User: What chemical problem does this site on a bacterial DUF5619 domain-containing protein pose for a 75-residue minibinder?

Target: MESEVKQMEACEIPRQDMLPPTVVHLEIKDPSCDFECVMKAAKVKAESYDNAPRLLSWFDKKGGSFSPGDCCVEGEPSWLAFAQAKGADLTIDVNNEDYIFVFRMSHGLP

Starting binder: SEEELSKAEEEFIEDVIIELMNMPGIKGKPSPKTGETFKEMLSKNKDKMKSEEERKKLYKKLRDKAAKELKKEFQ

Backbone model:
Amino acid sequence: MESEVKQMEACEIPRQDMLPPTVVHLEIKDPSCDFECVMKAAKVKAESYDNAPRLLSWFDKKGGSFSPGDCCVEGEPSWLAFAQAKGADLTIDVNNEDYIFVFRMSHGLP
Amino acid sequence: SEEELSKAEEEFIEDVIIELMNMPGIKGKPSPKTGETFKEMLSKNKDKMKSEEERKKLYKKLRDKAAKELKKEFQ
Repeated sequence: MESEVKQMEACEIPRQDMLPPTVVHLEIKDPSCDFECVMKAAKVKAESYDNAPRLLSWFDKKGGSFSPGDCCVEGEPSWLAFAQAKGADLTIDVNNEDYIFVFRMSHGLP
Repeated sequence: SEEELSKAEEEFIEDVIIELMNMPGIKGKPSPKTGETFKEMLSKNKDKMKSEEERKKLYKKLRDKAAKELKKEFQ
């Protein structure tokens, strides 16, 4: 059972210069705001830029998890590479990379 | 499994994960079990994906099943 828990590799932790140039920073100081609360806030913030932003990937440093993706690609975080391949164009950085949410703006494309 | 998943099948699994992350009323991380279930379903149904129309129907069916299982996790 515990052998099924995947520990996050160091390469899944982004360096600041790996983030795309369009990054929106969000500060949440409420210690009771867990991952679900943070994700909701990030989605609300993304909605201020687009009617229906589509969440492509996320990274949770304190929780040691990310989605989607499996292995780093050439030293890049897998969840970041995945989102970039899917046309990501908005990144919400919460609490100085404690959480990162990567979106694609909705433009009526599939 | 006996066969490797195609690029299209792997993309389908990732697309389902994206759909789950964007479902209204569902709050949480996809479980590891969800991805394994989709891999098993795709492996068992490879021969049924002979036409584009059959692939579309199979993918929709698998996506709907994943949505039902995720809803059960949050009841």

Advisor: The site mixes hydrophobic side chains with charges of both signs and exposed backbone. A binder has to cover the greasy parts while giving partners to the polar groups it takes out of water. All structures and outcomes here come from computation, not experiment. Each mutant is compared with the reference, the best design so far.

User: With Glu11Asp+Pro30Val+Phe38Ala, would the binder hold the target more firmly?

Advisor: Yes, more firmly, by prediction, and this becomes the reference. In the binder's loop, Pro30 only grazes target Trp58 and Ser67, whereas Val30 makes a backbone hydrogen bond to Ser67, possibly using the NH that proline lacks. In helix 1, Asp11 now brushes target Lys86, and Glu14 gains a salt bridge to it. Position 38 in helix 2 makes no steady contact either way. No single mutation can take the credit.

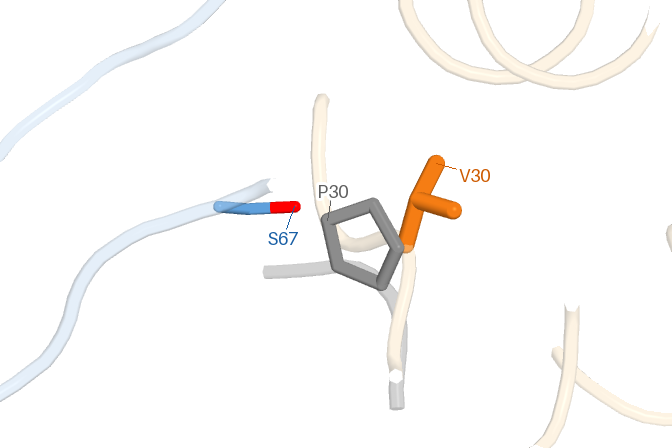
Pro30Val beside target Ser67, with the old side chain gray, the new one orange and the target blue. Throughout, dashed lines are the polar contacts of just the one model drawn; only those that persist from model to model count as bonds in the text.

User: Is the Asn22Leu mutant expected to keep, gain or lose binding?

Advisor: It is likely to lose a great deal. Asn22 in helix 1 rests against target Arg54 and Leu55 and hydrogen-bonds to the Leu55 backbone. Leucine's side chain cannot make that bond, which may be why the mutant has no reliable placement.

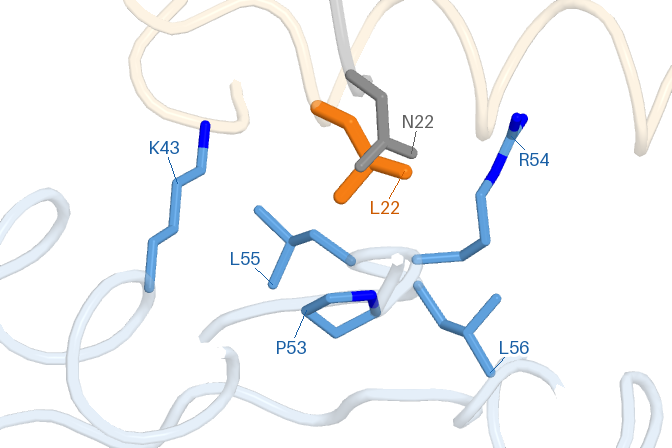
Asn22Leu among target Lys43, Arg54 and Leu55.

User: Verdict on Glu14Gln+Asp15Ser+Gly28Ala+Val30Ile?

Advisor: Predicted to be strongly detrimental, with no dependable bound structure. Binder Glu14 and Asp15 both form salt bridges with target Lys86, while the loop's Gly28 and Val30 make backbone hydrogen bonds to target Trp58 and Ser67. Removing both charges is a plausible cause, though the loop mutations may contribute.

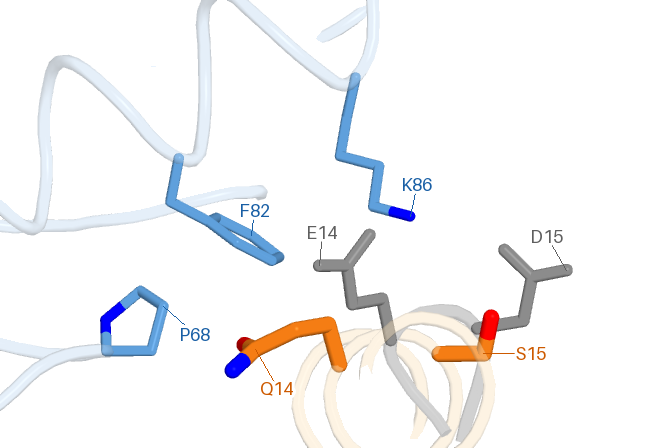
Glu14Gln+Asp15Ser with target Pro68, Phe82 and Lys86.

User: Would Ile18Val+Asn22Leu+Lys27Leu give a firmer hold?

Advisor: No, the predicted hold is far weaker and the pose uncertain. Besides repeating Asn22Leu, this shortens binder Ile18, which lies against target Leu56, Phe82 and Lys86, and removes the salt bridge from loop residue Lys27 to target Glu36. Asn22Leu alone is very costly, so little follows about the other two.

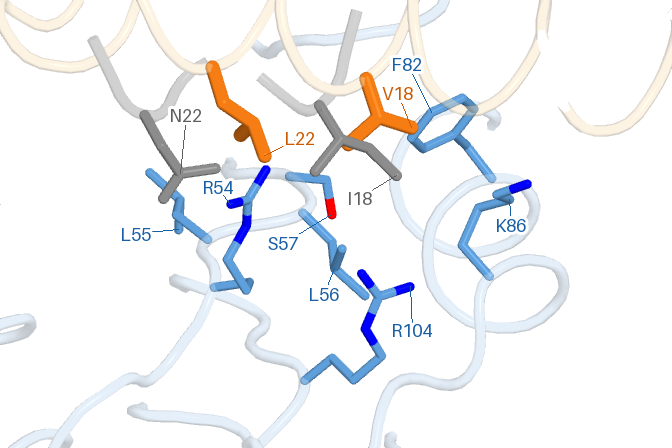
Ile18Val+Asn22Leu near target Arg54, Leu55, Leu56 and Phe82.

User: Should Asn22Gln keep, gain or lose binding?

Advisor: It is likely to lose heavily. Glutamine keeps the amide but adds a methylene, and the mutant cannot be placed with confidence. In this reference, the longer reach may misalign the hydrogen bond to target Leu55.

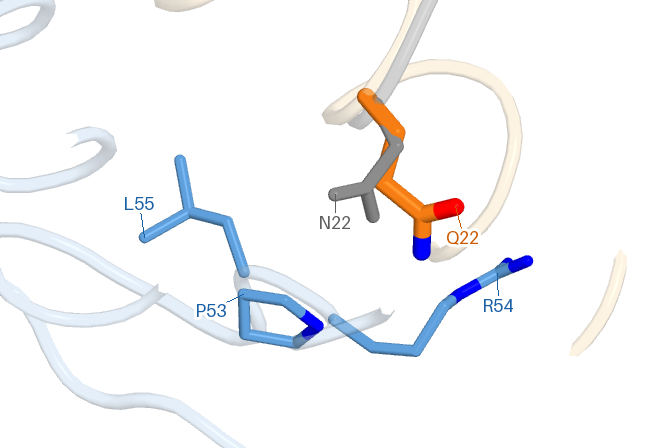
Asn22Gln beside target Pro53, Arg54 and Leu55.

User: Verdict on Asp11Glu+Asp15Glu+Asn22His+Lys27Leu?

Advisor: Strongly detrimental in the prediction, which yields no trustworthy pose. Both acids near target Lys86 grow longer, a ring replaces the amide that bonds to target Leu55, and the charge paired with target Glu36 disappears. Their effects cannot be separated.

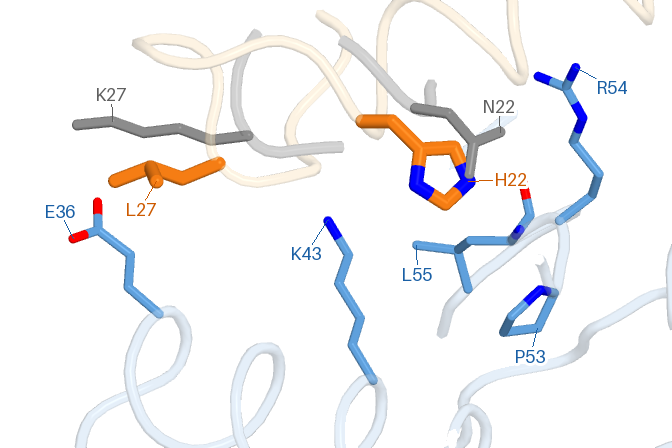
Asn22His+Lys27Leu with target Glu36, Arg54 and Leu55.

User: Would the binder hold on more firmly with Lys29Leu?

Advisor: No, less firmly, as modelled, and its placement is uncertain. In the reference, this loop lysine only skims target Trp58 and Ser67, so its contacts do not explain the loss.

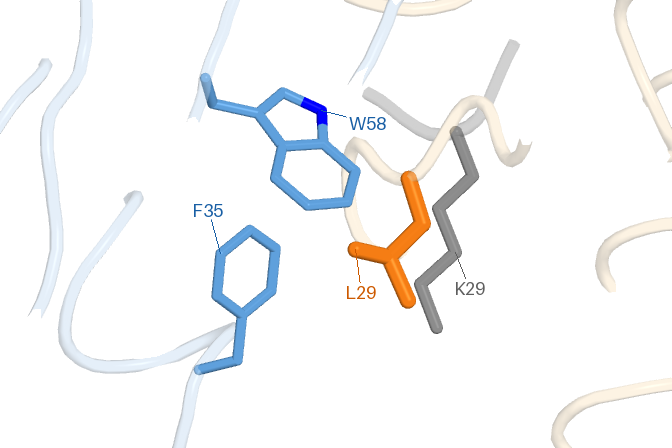
Lys29Leu near target Phe35 and Trp58.

User: Is Glu14Asp expected to keep, gain or lose binding?

Advisor: It is likely to gain, and it is carried forward. Either acid at this helix 1 position lies against target Phe82 and Lys86 and forms a salt bridge with the lysine. The contacts are unchanged, but the shorter aspartate may give up less freedom in making them.

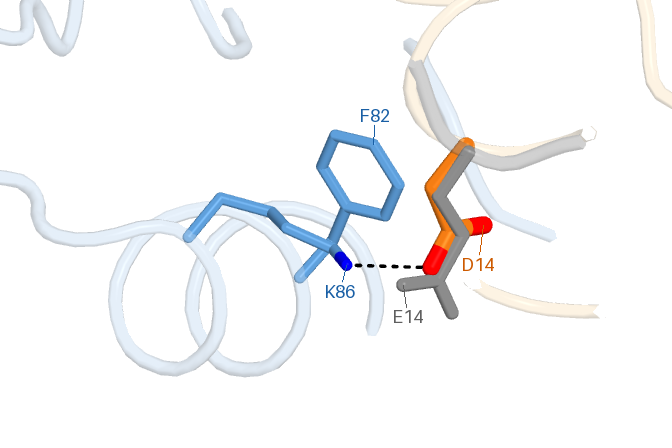
Glu14Asp beside target Phe82 and Lys86.

User: Verdict on Pro32Ser+Leu62Met+Lys68Glu+Glu73Ala?

Advisor: Predicted to be beneficial, so all four enter the reference. Pro32 in helix 2 simply leans on target Asp70, while Ser32 hydrogen-bonds to it through both backbone and side chain. Binder Met21 gains contact with target Ser57, and binder Lys29 meets target Phe66 and bonds to its backbone, though binder Gly28 loses its bond to target Trp58. The other three mutations sit in helix 3 without steady target contact, making serine the likeliest contributor, although it is not tested alone.

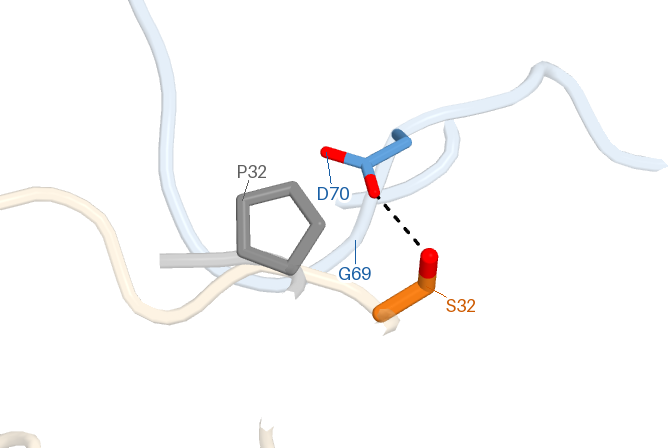
Pro32Ser with target Gly69 and Asp70.

User: On this reference, would Asn22Gln tighten the hold?

Advisor: No, the computed hold is much looser. Gln22 still touches target Leu55 but hydrogen-bonds to target Lys43 instead. Other contacts shift too: binder Asp15 gains a salt bridge to target Arg54, while binder Asp11 and Ile18 lose target Lys86, and binder Ile17 loses target Phe82. The longer amide may be displacing helix 1.

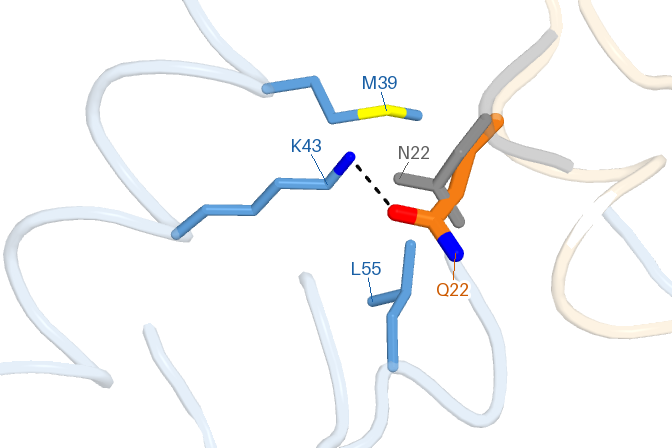
Asn22Gln among target Met39, Lys43 and Leu55.

User: Should the Thr37Ser mutant keep, gain or lose binding?

Advisor: It is likely to lose a lot. Neither residue at this helix 2 position steadily touches the target, yet binder Ile17 parts from target Phe82, and binder Lys29 from target Phe66. The effect appears indirect, perhaps because threonine's methyl supports the binder's fold.

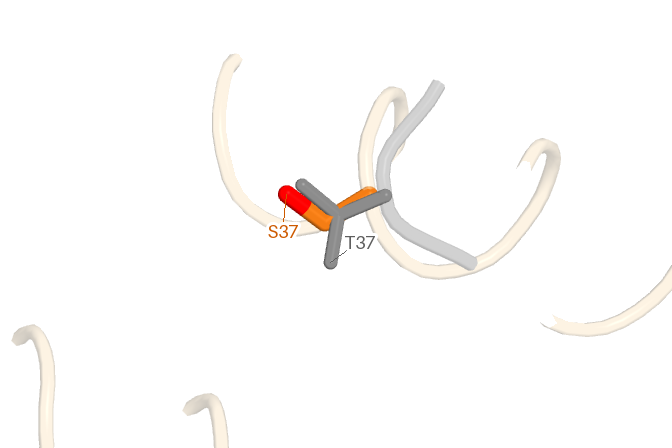
Thr37Ser, with no target residue close enough to draw.

User: Verdict on Lys27Ala?

Advisor: Beneficial, by prediction, and it joins the reference. The loop gives up its salt bridge to target Glu36, but Ala27 nestles against target Met39 and makes a backbone hydrogen bond to target Trp58. A small side chain may let the loop settle closer. The gain comes even though binder Ile17 and Lys29 lose target Phe82 and Phe66, so those losses alone are unlikely to explain Thr37Ser. The binder's own Glu36 also ends up near the like-charged target Asp70.

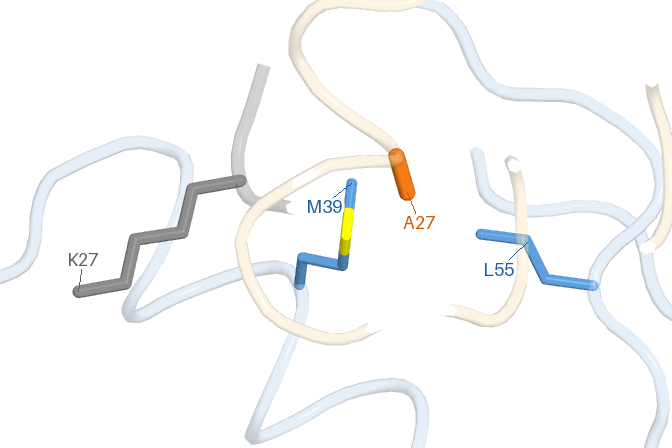
Lys27Ala near target Met39 and Leu55.

User: With Ala27 in place, would Asn22Gln make the binder hold more firmly?

Advisor: No, it is predicted to hold about as firmly as before, and Asn22 stays. Here glutamine reproduces asparagine's contacts with target Arg54 and Leu55, including the bond to the Leu55 backbone. This suggests that the bond matters, and that glutamine's ability to make it depends on the rest of the binder.

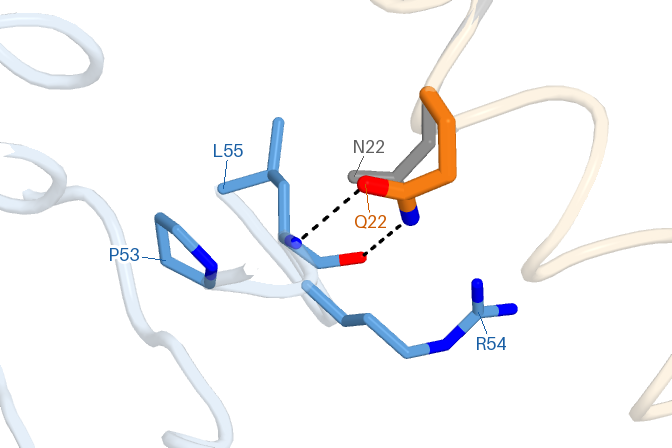
Asn22Gln with target Pro53, Arg54 and Leu55.

User: Is Asp47Ser expected to keep, gain or lose binding?

Advisor: It is likely to lose binding. This helix 2 position has no lasting target contact before or after, so the interface offers no explanation.

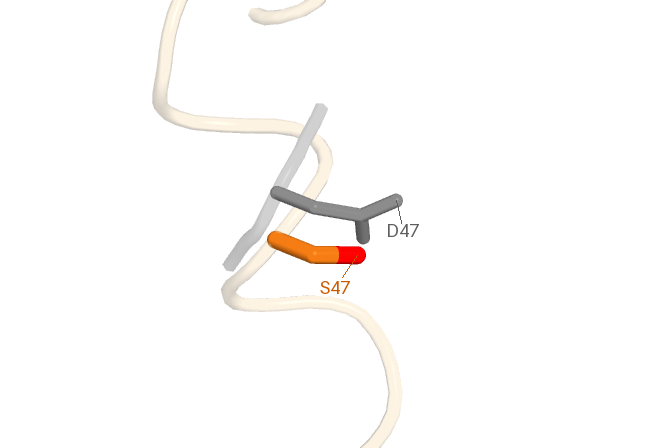
Asp47Ser, with no target residue near enough to show.

User: Verdict on Asn22Trp?

Advisor: Predicted to be strongly detrimental, with no credible pose. The bulky indole probably cannot fit against target Arg54 and Leu55 while preserving the hydrogen bond that the small amide makes.

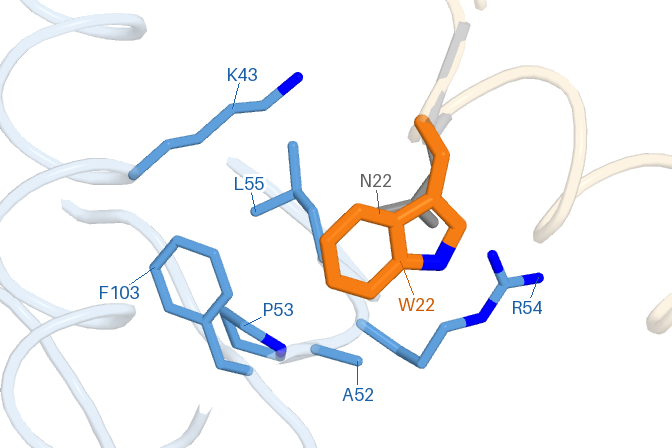
Asn22Trp among target Lys43, Arg54, Leu55 and Phe103.

User: Would Glu4His+Val30Ile+Glu36Lys strengthen the hold?

Advisor: No, the modelled hold is far weaker. Binder position 4 stays out of contact, Ile30 keeps the backbone bond to target Ser67, and Lys36 removes the like-charge pairing with target Asp70. Binder Glu19 even gains a salt bridge to target Arg54, and binder Met21 reaches target Leu55 and Leu56. These contacts do not account for the loss, and no one mutation can be blamed.

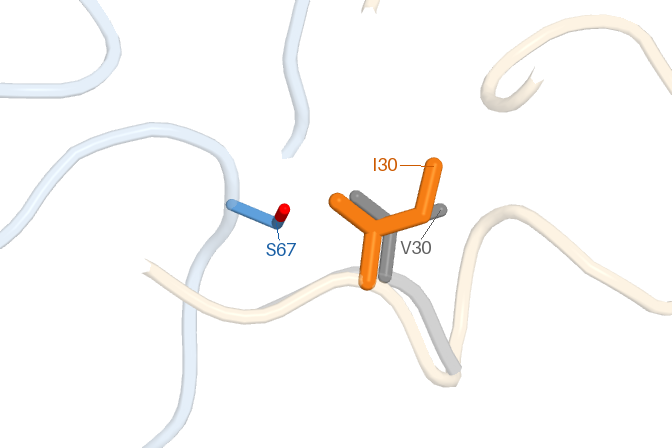
Val30Ile beside target Ser67.

User: Which design is best overall?

Advisor: The one carrying Glu11Asp+Glu14Asp+Lys27Ala+Pro30Val+Pro32Ser+Phe38Ala+Leu62Met+Lys68Glu+Glu73Ala. It is predicted to bind far better than the start, with a confidently modelled interface.

Final binder: SEEELSKAEEDFIDDVIIELMNMPGIAGKVSSKTGETAKEMLSKNKDKMKSEEERKKLYKKMRDKAAEELKKAFQ

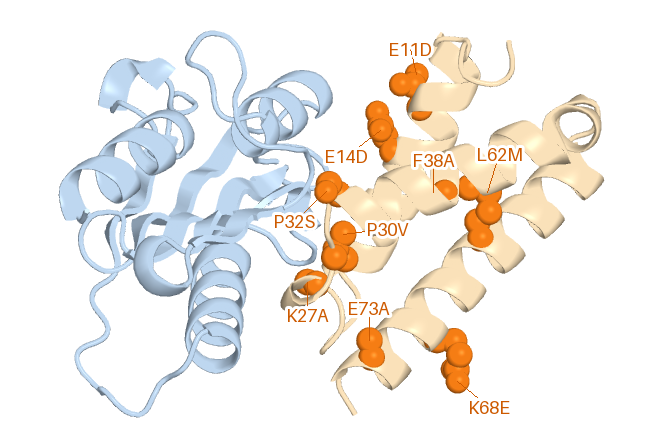
The final complex, with the target pale blue, the binder pale orange and side chains that differ from the start as orange spheres.

User: What does this target want from a binder?

Advisor: In helix 1, the predictions favor acids facing target Lys86, at position 11 and especially 14, where aspartate beats glutamate. Hydrophobic Ile17, Ile18 and Met21 cover target Leu56, Trp58, Pro68 and Phe82, though none is varied alone. Binder position 22 does best with an amide that reaches the target's Leu55 backbone, most dependably asparagine.

Further along the binder, they favor alanine at 27 against target Met39, and hydrogen bonds from the loop backbone to target Trp58 and Ser67. Valine at 30 and serine at 32, beside target Asp70, replace prolines in improved mutants, although only alongside other mutations.

They disfavor leucine or tryptophan at 22, leucine at 29 and, less certainly, neutralizing 14 and 15 together. They also favor keeping binder Thr37 and Asp47, since even positions without steady target contact can affect predicted binding.